Side-chain requirements for a nanobody against a Halobacterium salinarum repressor homolog

A surface that mixes aromatic rings, acidic groups and exposed backbone asks a binder to cover nonpolar area without burying polar atoms unpaired. That was the problem posed by this site on the homolog of phage PhiH1 repressor protein from Halobacterium salinarum. All structures and binding effects described here were predicted by computation, and none was measured.

Target sequence: MVREHSAWLRALDERLLEHLHEAGESNPMLMAEHPRFEEVGISSGQIRERCLQLADAGLAGMTGKGWFDVTTWGQQYLDVKVDSRHQPRRVL

Starting nanobody: QVQLQESGGGLVQAGGSLRLSCAASGTIFRILIGGWYRQAPGKEREFVAAITRSGFIFYADSVKGRFTISRDNAKNTVYLQMNSLKPEDTAVYYCAVNARNPSTGTNIEYWGQGTQVTVSS

Residues were numbered sequentially along each chain, without an antibody numbering scheme. The site comprised the target's helical Asp56, Trp73, Gln76 and Tyr77, loop residues Gly58 and Leu59, and an N-terminal stretch around Trp8. The nanobody met it with framework residues and all three binding loops (CDR1 to CDR3). Each round mutated the current lead, initially the starting design, and was compared with it.

Round 1. S54D/N107T changed CDR2 Ser54, which grazed the target's Trp8, and CDR3 Asn107, which grazed its Ala60, Gly61 and Thr71. Predicted affinity was about the same, and neither mutation was kept. Thr107 rested against the target's Gly61 and hydrogen-bonded to the Met62 backbone, but Asp54 found no stable partner and the binder's Leu32 lost the target's Gly58. Gains and losses may have cancelled.

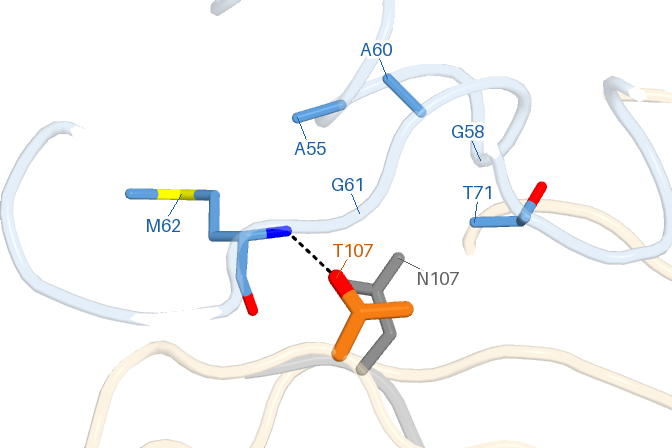
N107T is shown near the target's Gly61, Met62 and Thr71, with the old side chain gray, the new one orange and target residues blue. Dashes in these pictures mark polar contacts in a single prediction; the discussion ignores those that don't recur across predictions.

Round 2. R100N replaced a CDR3 arginine that hydrogen-bonded to the backbone of the target's Ala55. Computed binding went down, and the mutation was dropped. The variant could not be placed reliably, so it was unclear whether that bond mattered or a small polar residue simply suited the loop poorly.

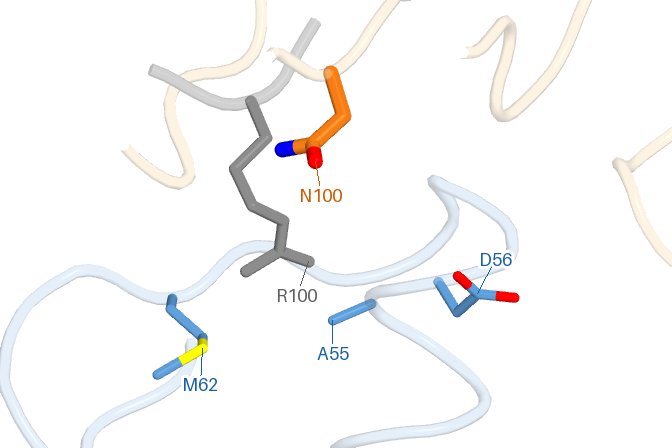
R100N is shown with the target's Ala55, Asp56 and Met62.

Round 3. L32N altered the CDR1 leucine lying against the target's Gly58. The variant was expected to be a weaker binder and was set aside. Its position on the target was uncertain. Glycine leaves a flat patch of backbone exposed, which a nonpolar side chain probably covered better than an amide that prefers water.

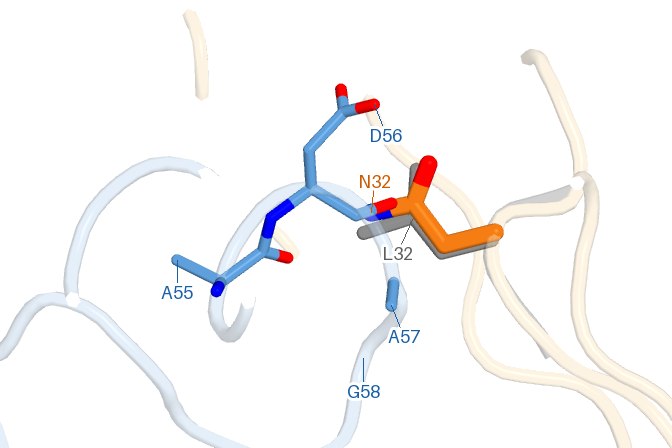
L32N, laid onto the earlier design's pose, is shown with the target's Ala55 to Gly58.

Round 4. L32I/F58Y changed the same leucine and CDR2 Phe58, which nestled against the target's Leu59, Gln76 and Tyr77. Predicted affinity was far lower, and the current lead stayed. No dependable binding geometry emerged. Both mutations were conservative, suggesting little tolerance for either isoleucine's earlier branching or tyrosine's added hydroxyl, though their effects could not be separated.

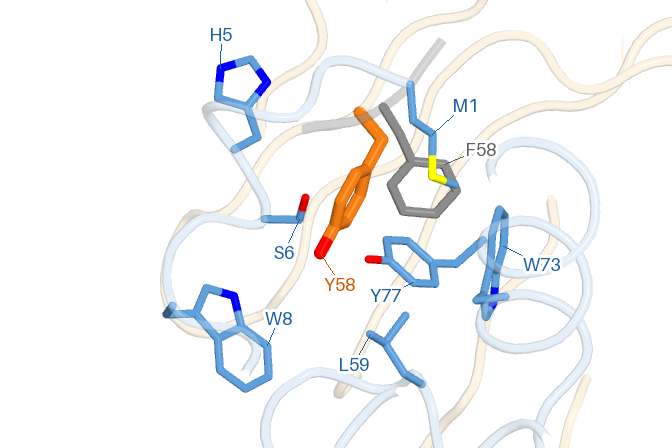
F58Y is shown among the target's Trp8, Leu59, Trp73 and Tyr77.

Round 5. I33Y/A96I enlarged CDR1 Ile33, which contacted the target's Gly58 and Trp73, and CDR3 Ala96, which also met Trp73. The pair was expected to reduce affinity sharply and was discarded. The complex was too uncertain to assign contacts, but either larger side chain could have crowded the tryptophan.

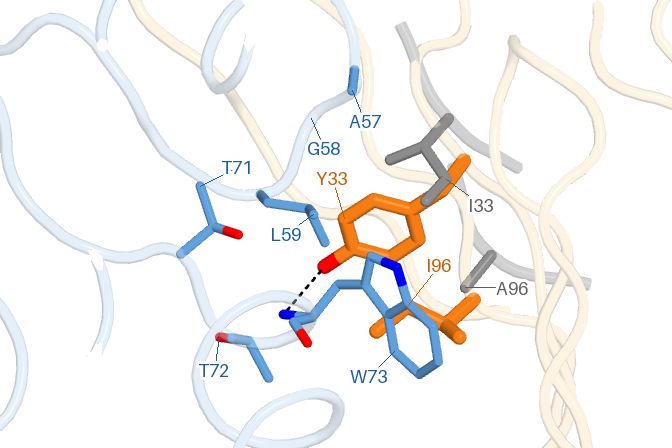
I33Y/A96I is shown around the target's Gly58, Thr72 and Trp73.

Round 6. A96E changed only the alanine beside the target's Trp73. Computed binding fell steeply, so alanine remained. Although no trustworthy pose was obtained, a plausible explanation was that glutamate forced both bulk and an unpaired charge into a tight nonpolar space.

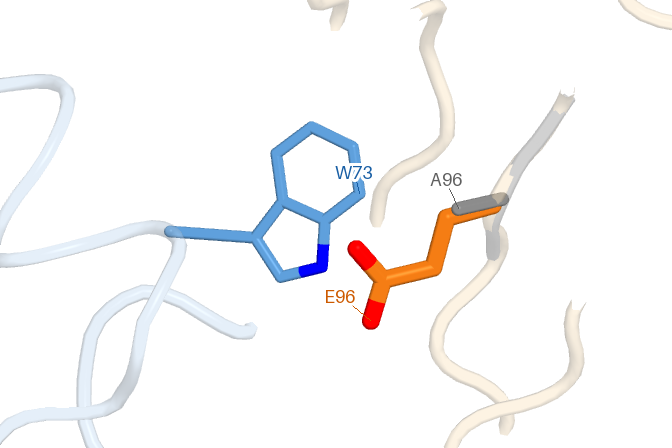
A96E, superimposed on the earlier design's pose, is shown beside the target's Trp73.

Round 7. A50V/R53Y altered two CDR2 residues: Ala50, against the target's Trp73, and Arg53, salt-bridged to its Asp56. In the prediction, the variant scored below the current lead and was not retained. Its placement was unresolved. Valine may have crowded the indole ring, but this round could not distinguish that from loss of the salt bridge.

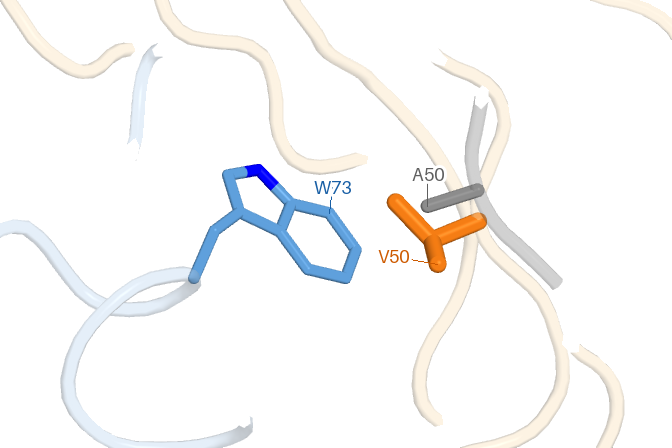
A50V is shown next to the target's Trp73.

Round 8. I57A/E109D shortened CDR2 Ile57, which had no persistent target contact, and CDR3 Glu109, which skimmed the target's Thr72 and Trp73. Predicted affinity was higher, and this design became the current lead. Asp109 hydrogen-bonded to Trp73, while Ala57 still engaged nothing. The shorter acid may have held its carboxylate at a better distance, although an indirect contribution from Ala57 could not be excluded.

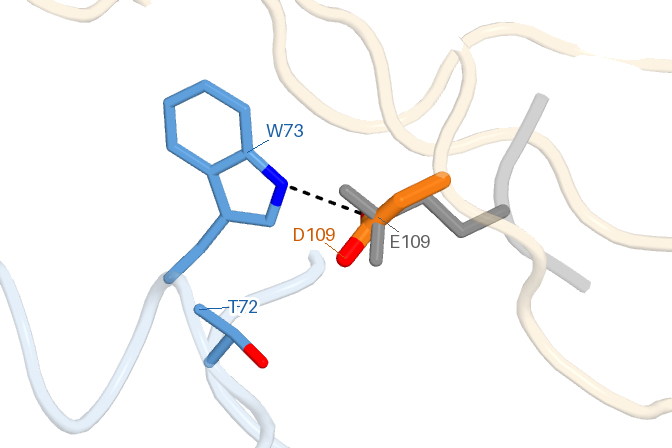
E109D is shown with the target's Thr72 and Trp73.

Round 9. I33Q/N98Y replaced Ile33, against the target's Gly58 and Trp73, and CDR3 Asn98, now only lightly touching Trp73. The variant was expected to be a much weaker binder and went no further. No convincing complex was modelled. Glutamine may have removed useful nonpolar cover, or tyrosine's rigid ring may not have fitted.

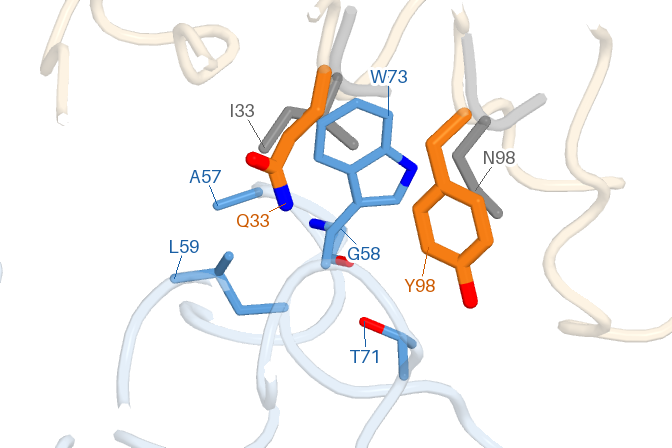
I33Q/N98Y is shown near the target's Gly58, Thr71 and Trp73.

Round 10. F56Y added a hydroxyl to the CDR2 phenylalanine resting on the target's Tyr77. Computed binding went down, and phenylalanine was retained. Tyr56 kept that contact and hydrogen-bonded to the target's Lys81, and the binder's Asn107 bonded to the target's Ala60 backbone. However, Asp109 lost its bond to Trp73, suggesting a shift that cost more than the new bonds supplied.

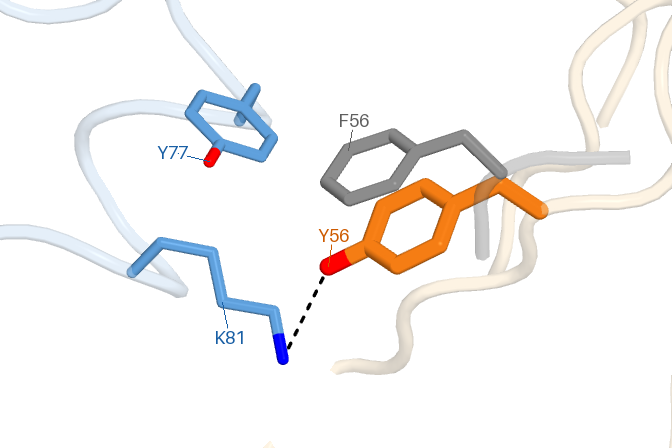
F56Y is shown with the target's Tyr77 and Lys81.

Round 11. R100W substituted tryptophan for the arginine bonded to the target's Ala55 backbone. Predicted affinity was essentially unchanged, and the current lead stood. Trp100 made no lasting contact, while the binder's Phe56 gained one with the target's His5. The arginine's hydrogen bond thus appeared dispensable, and its loss alone seemed unlikely to explain round 2.

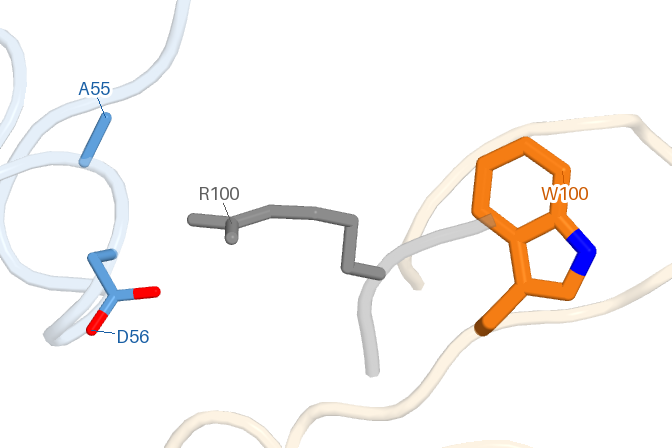
R100W is shown near the target's Ala55 and Asp56.

Round 12. R53Y/S54E changed Arg53, which in this model only brushed the target's Asp56, and Ser54, which had no regular partner. Computed binding held level, and the pair was not adopted. Tyr53 did not settle against the target, Glu54 lay near the like-charged Asp56, and the binder's Arg100 lost its backbone bond. These apparent drawbacks did not explain the neutral result.

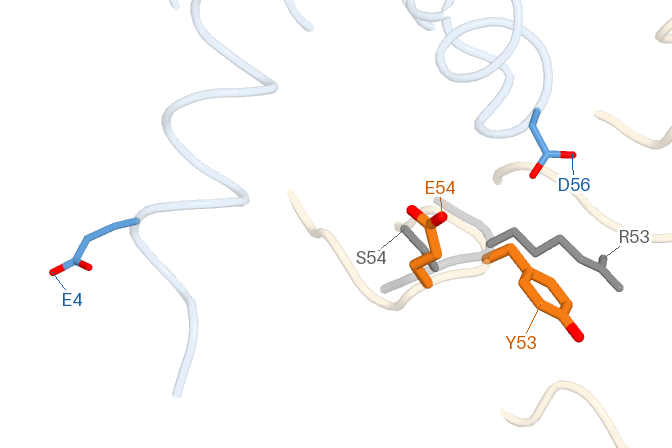
R53Y/S54E is shown with the target's Glu4 and Asp56.

Round 13. G55Q/Y59I altered CDR2 Gly55, which did not consistently reach the target, and Tyr59, which grazed its Val80. The variant was predicted to score level with the current lead, which was kept. Gln55 remained unengaged and Ile59 grazed Val80 as before, so both positions probably lay at the margin of the interface.

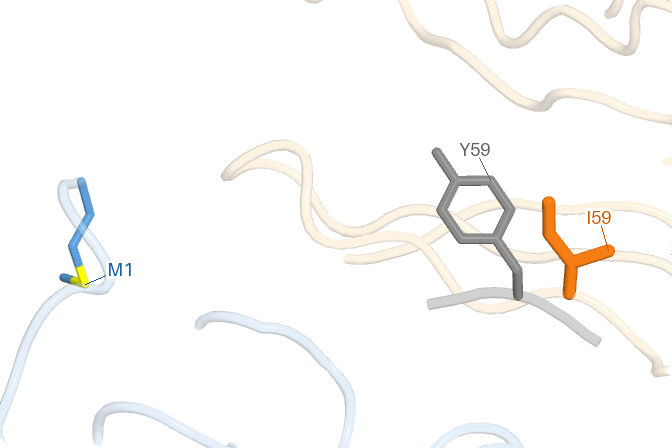
Y59I is shown with the target's Met1.

Round 14. S54N changed only the unengaged CDR2 serine. It was expected to enhance affinity and was carried forward. Asn54 lay against the target's Trp8, the binder's Phe56 also reached Trp8, and its Thr52 met the target's Leu59. A neutral amide may have seated the loop against the indole without the charge of the aspartate and glutamate tried earlier.

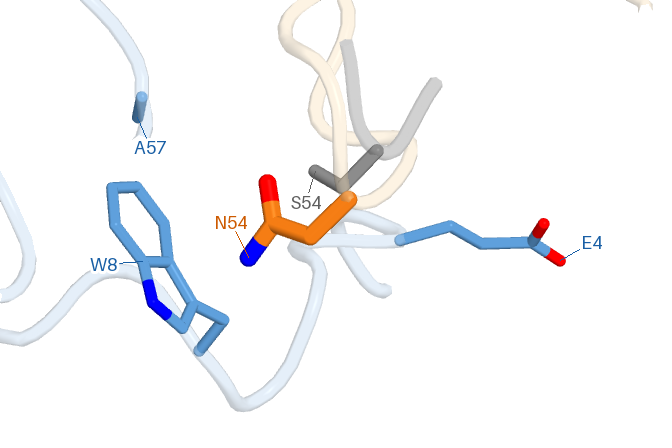
S54N is shown with the target's Glu4, Trp8 and Ala57.

Round 15. R53Y/N98R replaced Arg53, here salt-bridged to the target's Asp56, and Asn98, in contact with its Trp73. Computed binding went up, and both mutations entered the current lead. Tyr53 only brushed Asp56, whereas Arg98 lay along the target's Thr71 and Trp73. Arginine's flexible chain and flat cationic tip suit an aromatic neighbor, making it the likelier contributor, but it was never tested alone.

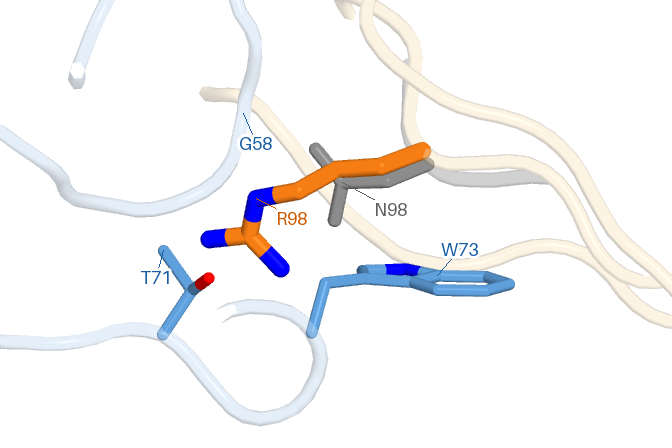
N98R is shown with the target's Gly58, Thr71 and Trp73.

Round 16. G34N/F58N placed amides at CDR1 Gly34, marginally touching the target's Trp73, and at Phe58, against its Leu59, Gln76 and Tyr77. Predicted affinity was much lower, and both were rejected. The binding mode was undetermined. Removing the ring probably sacrificed nonpolar packing, while any side chain at position 34 may have been difficult to accommodate.

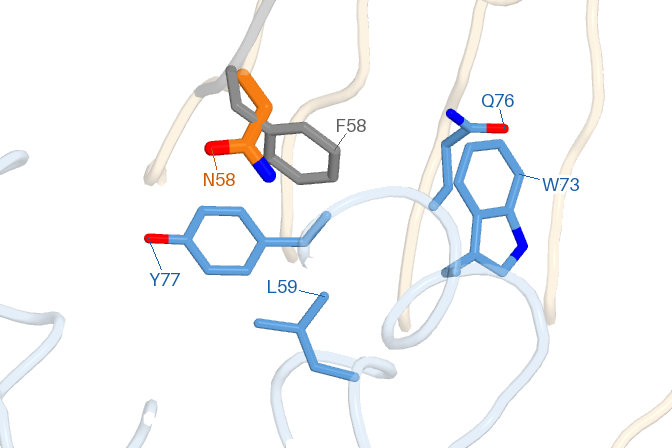
F58N, overlaid on the earlier design's pose, is shown with the target's Leu59, Trp73, Gln76 and Tyr77.

Round 17. G35P/R98V changed CDR1 Gly35, which skimmed the target's Trp73, and Arg98, which contacted its Thr71 and Trp73. The pair was expected to reduce affinity greatly and was abandoned. No reliable arrangement was found. Proline may have distorted the backbone, or valine may have lacked arginine's reach.

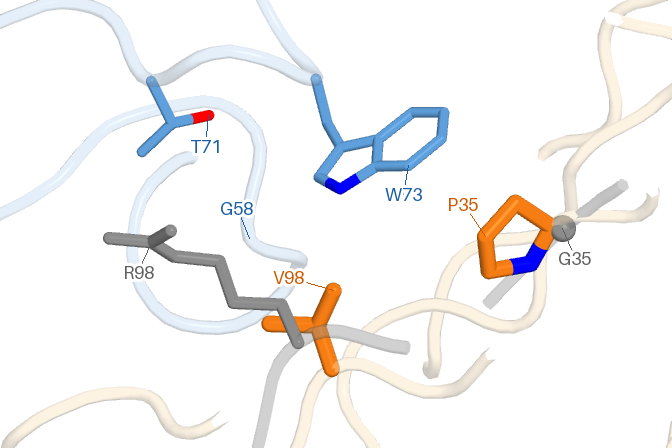
G35P/R98V is shown near the target's Gly58, Thr71 and Trp73.

Round 18. G34K gave a long, charged side chain to the glycine at the edge of the target's Trp73. Computed binding dropped markedly, leaving the current lead unchanged. Lys34 still only grazed Trp73. The binder's Arg100 gained a salt bridge to the target's Asp56, but framework Tyr37 lost its hydrogen bond to the target's Gln76. As in round 16, glycine may have been needed for space or backbone shape.

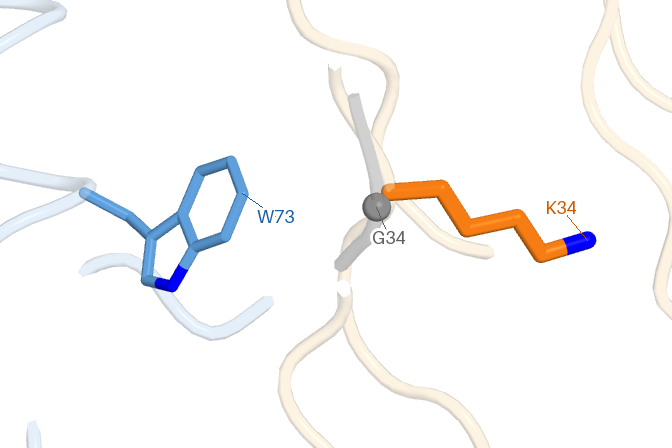
G34K is shown beside the target's Trp73.

The best design overall came from round 15 and carried R53Y/S54N/I57A/N98R/E109D. It was expected to be a far stronger binder than the starting nanobody, although its interface was modelled with only moderate confidence.

Final nanobody: QVQLQESGGGLVQAGGSLRLSCAASGTIFRILIGGWYRQAPGKEREFVAAITYNGFAFYADSVKGRFTISRDNAKNTVYLQMNSLKPEDTAVYYCAVRARNPSTGTNIDYWGQGTQVTVSS

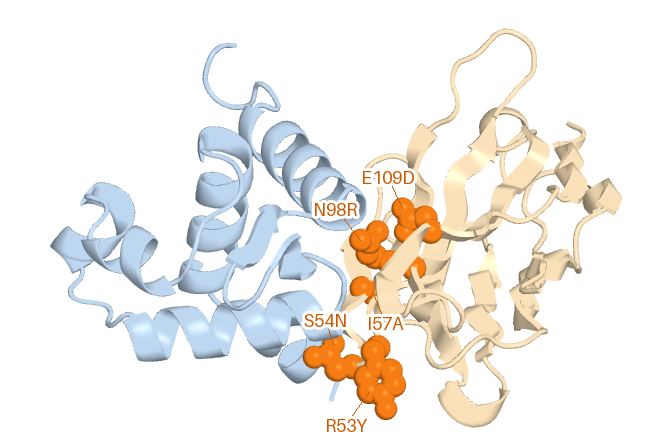
The whole final complex is shown with the target pale blue, the binder pale orange and side chains that differ from the start as orange spheres.

The predictions favored a close fit around the target's Trp73. The binder enclosed it with nonpolar Ile33, aromatic Tyr37, small Ala50 and Ala96, and long Arg98, while Asp109 hydrogen-bonded to both it and the target's Thr72. Leu32 covered the target's Gly58, and Arg30 paired with its Asp56. The binder's Phe47, Phe56 and Phe58 supplied aromatic cover across the target's Leu9, Leu59, Gln76, Tyr77 and Val80, and neutral Asn54 met its Trp8.

Single mutations argued against charge at binder position 96, lysine in place of Gly34, asparagine at 32 or 100, and a hydroxyl on Phe56. Paired mutations suggested, less conclusively, keeping Ile33, Gly35 and Phe58 and leaving both alanines small. Additional hydrogen bonds or salt bridges did not reliably raise predicted affinity, and the favored design gained contacts while preserving its packing around Trp73.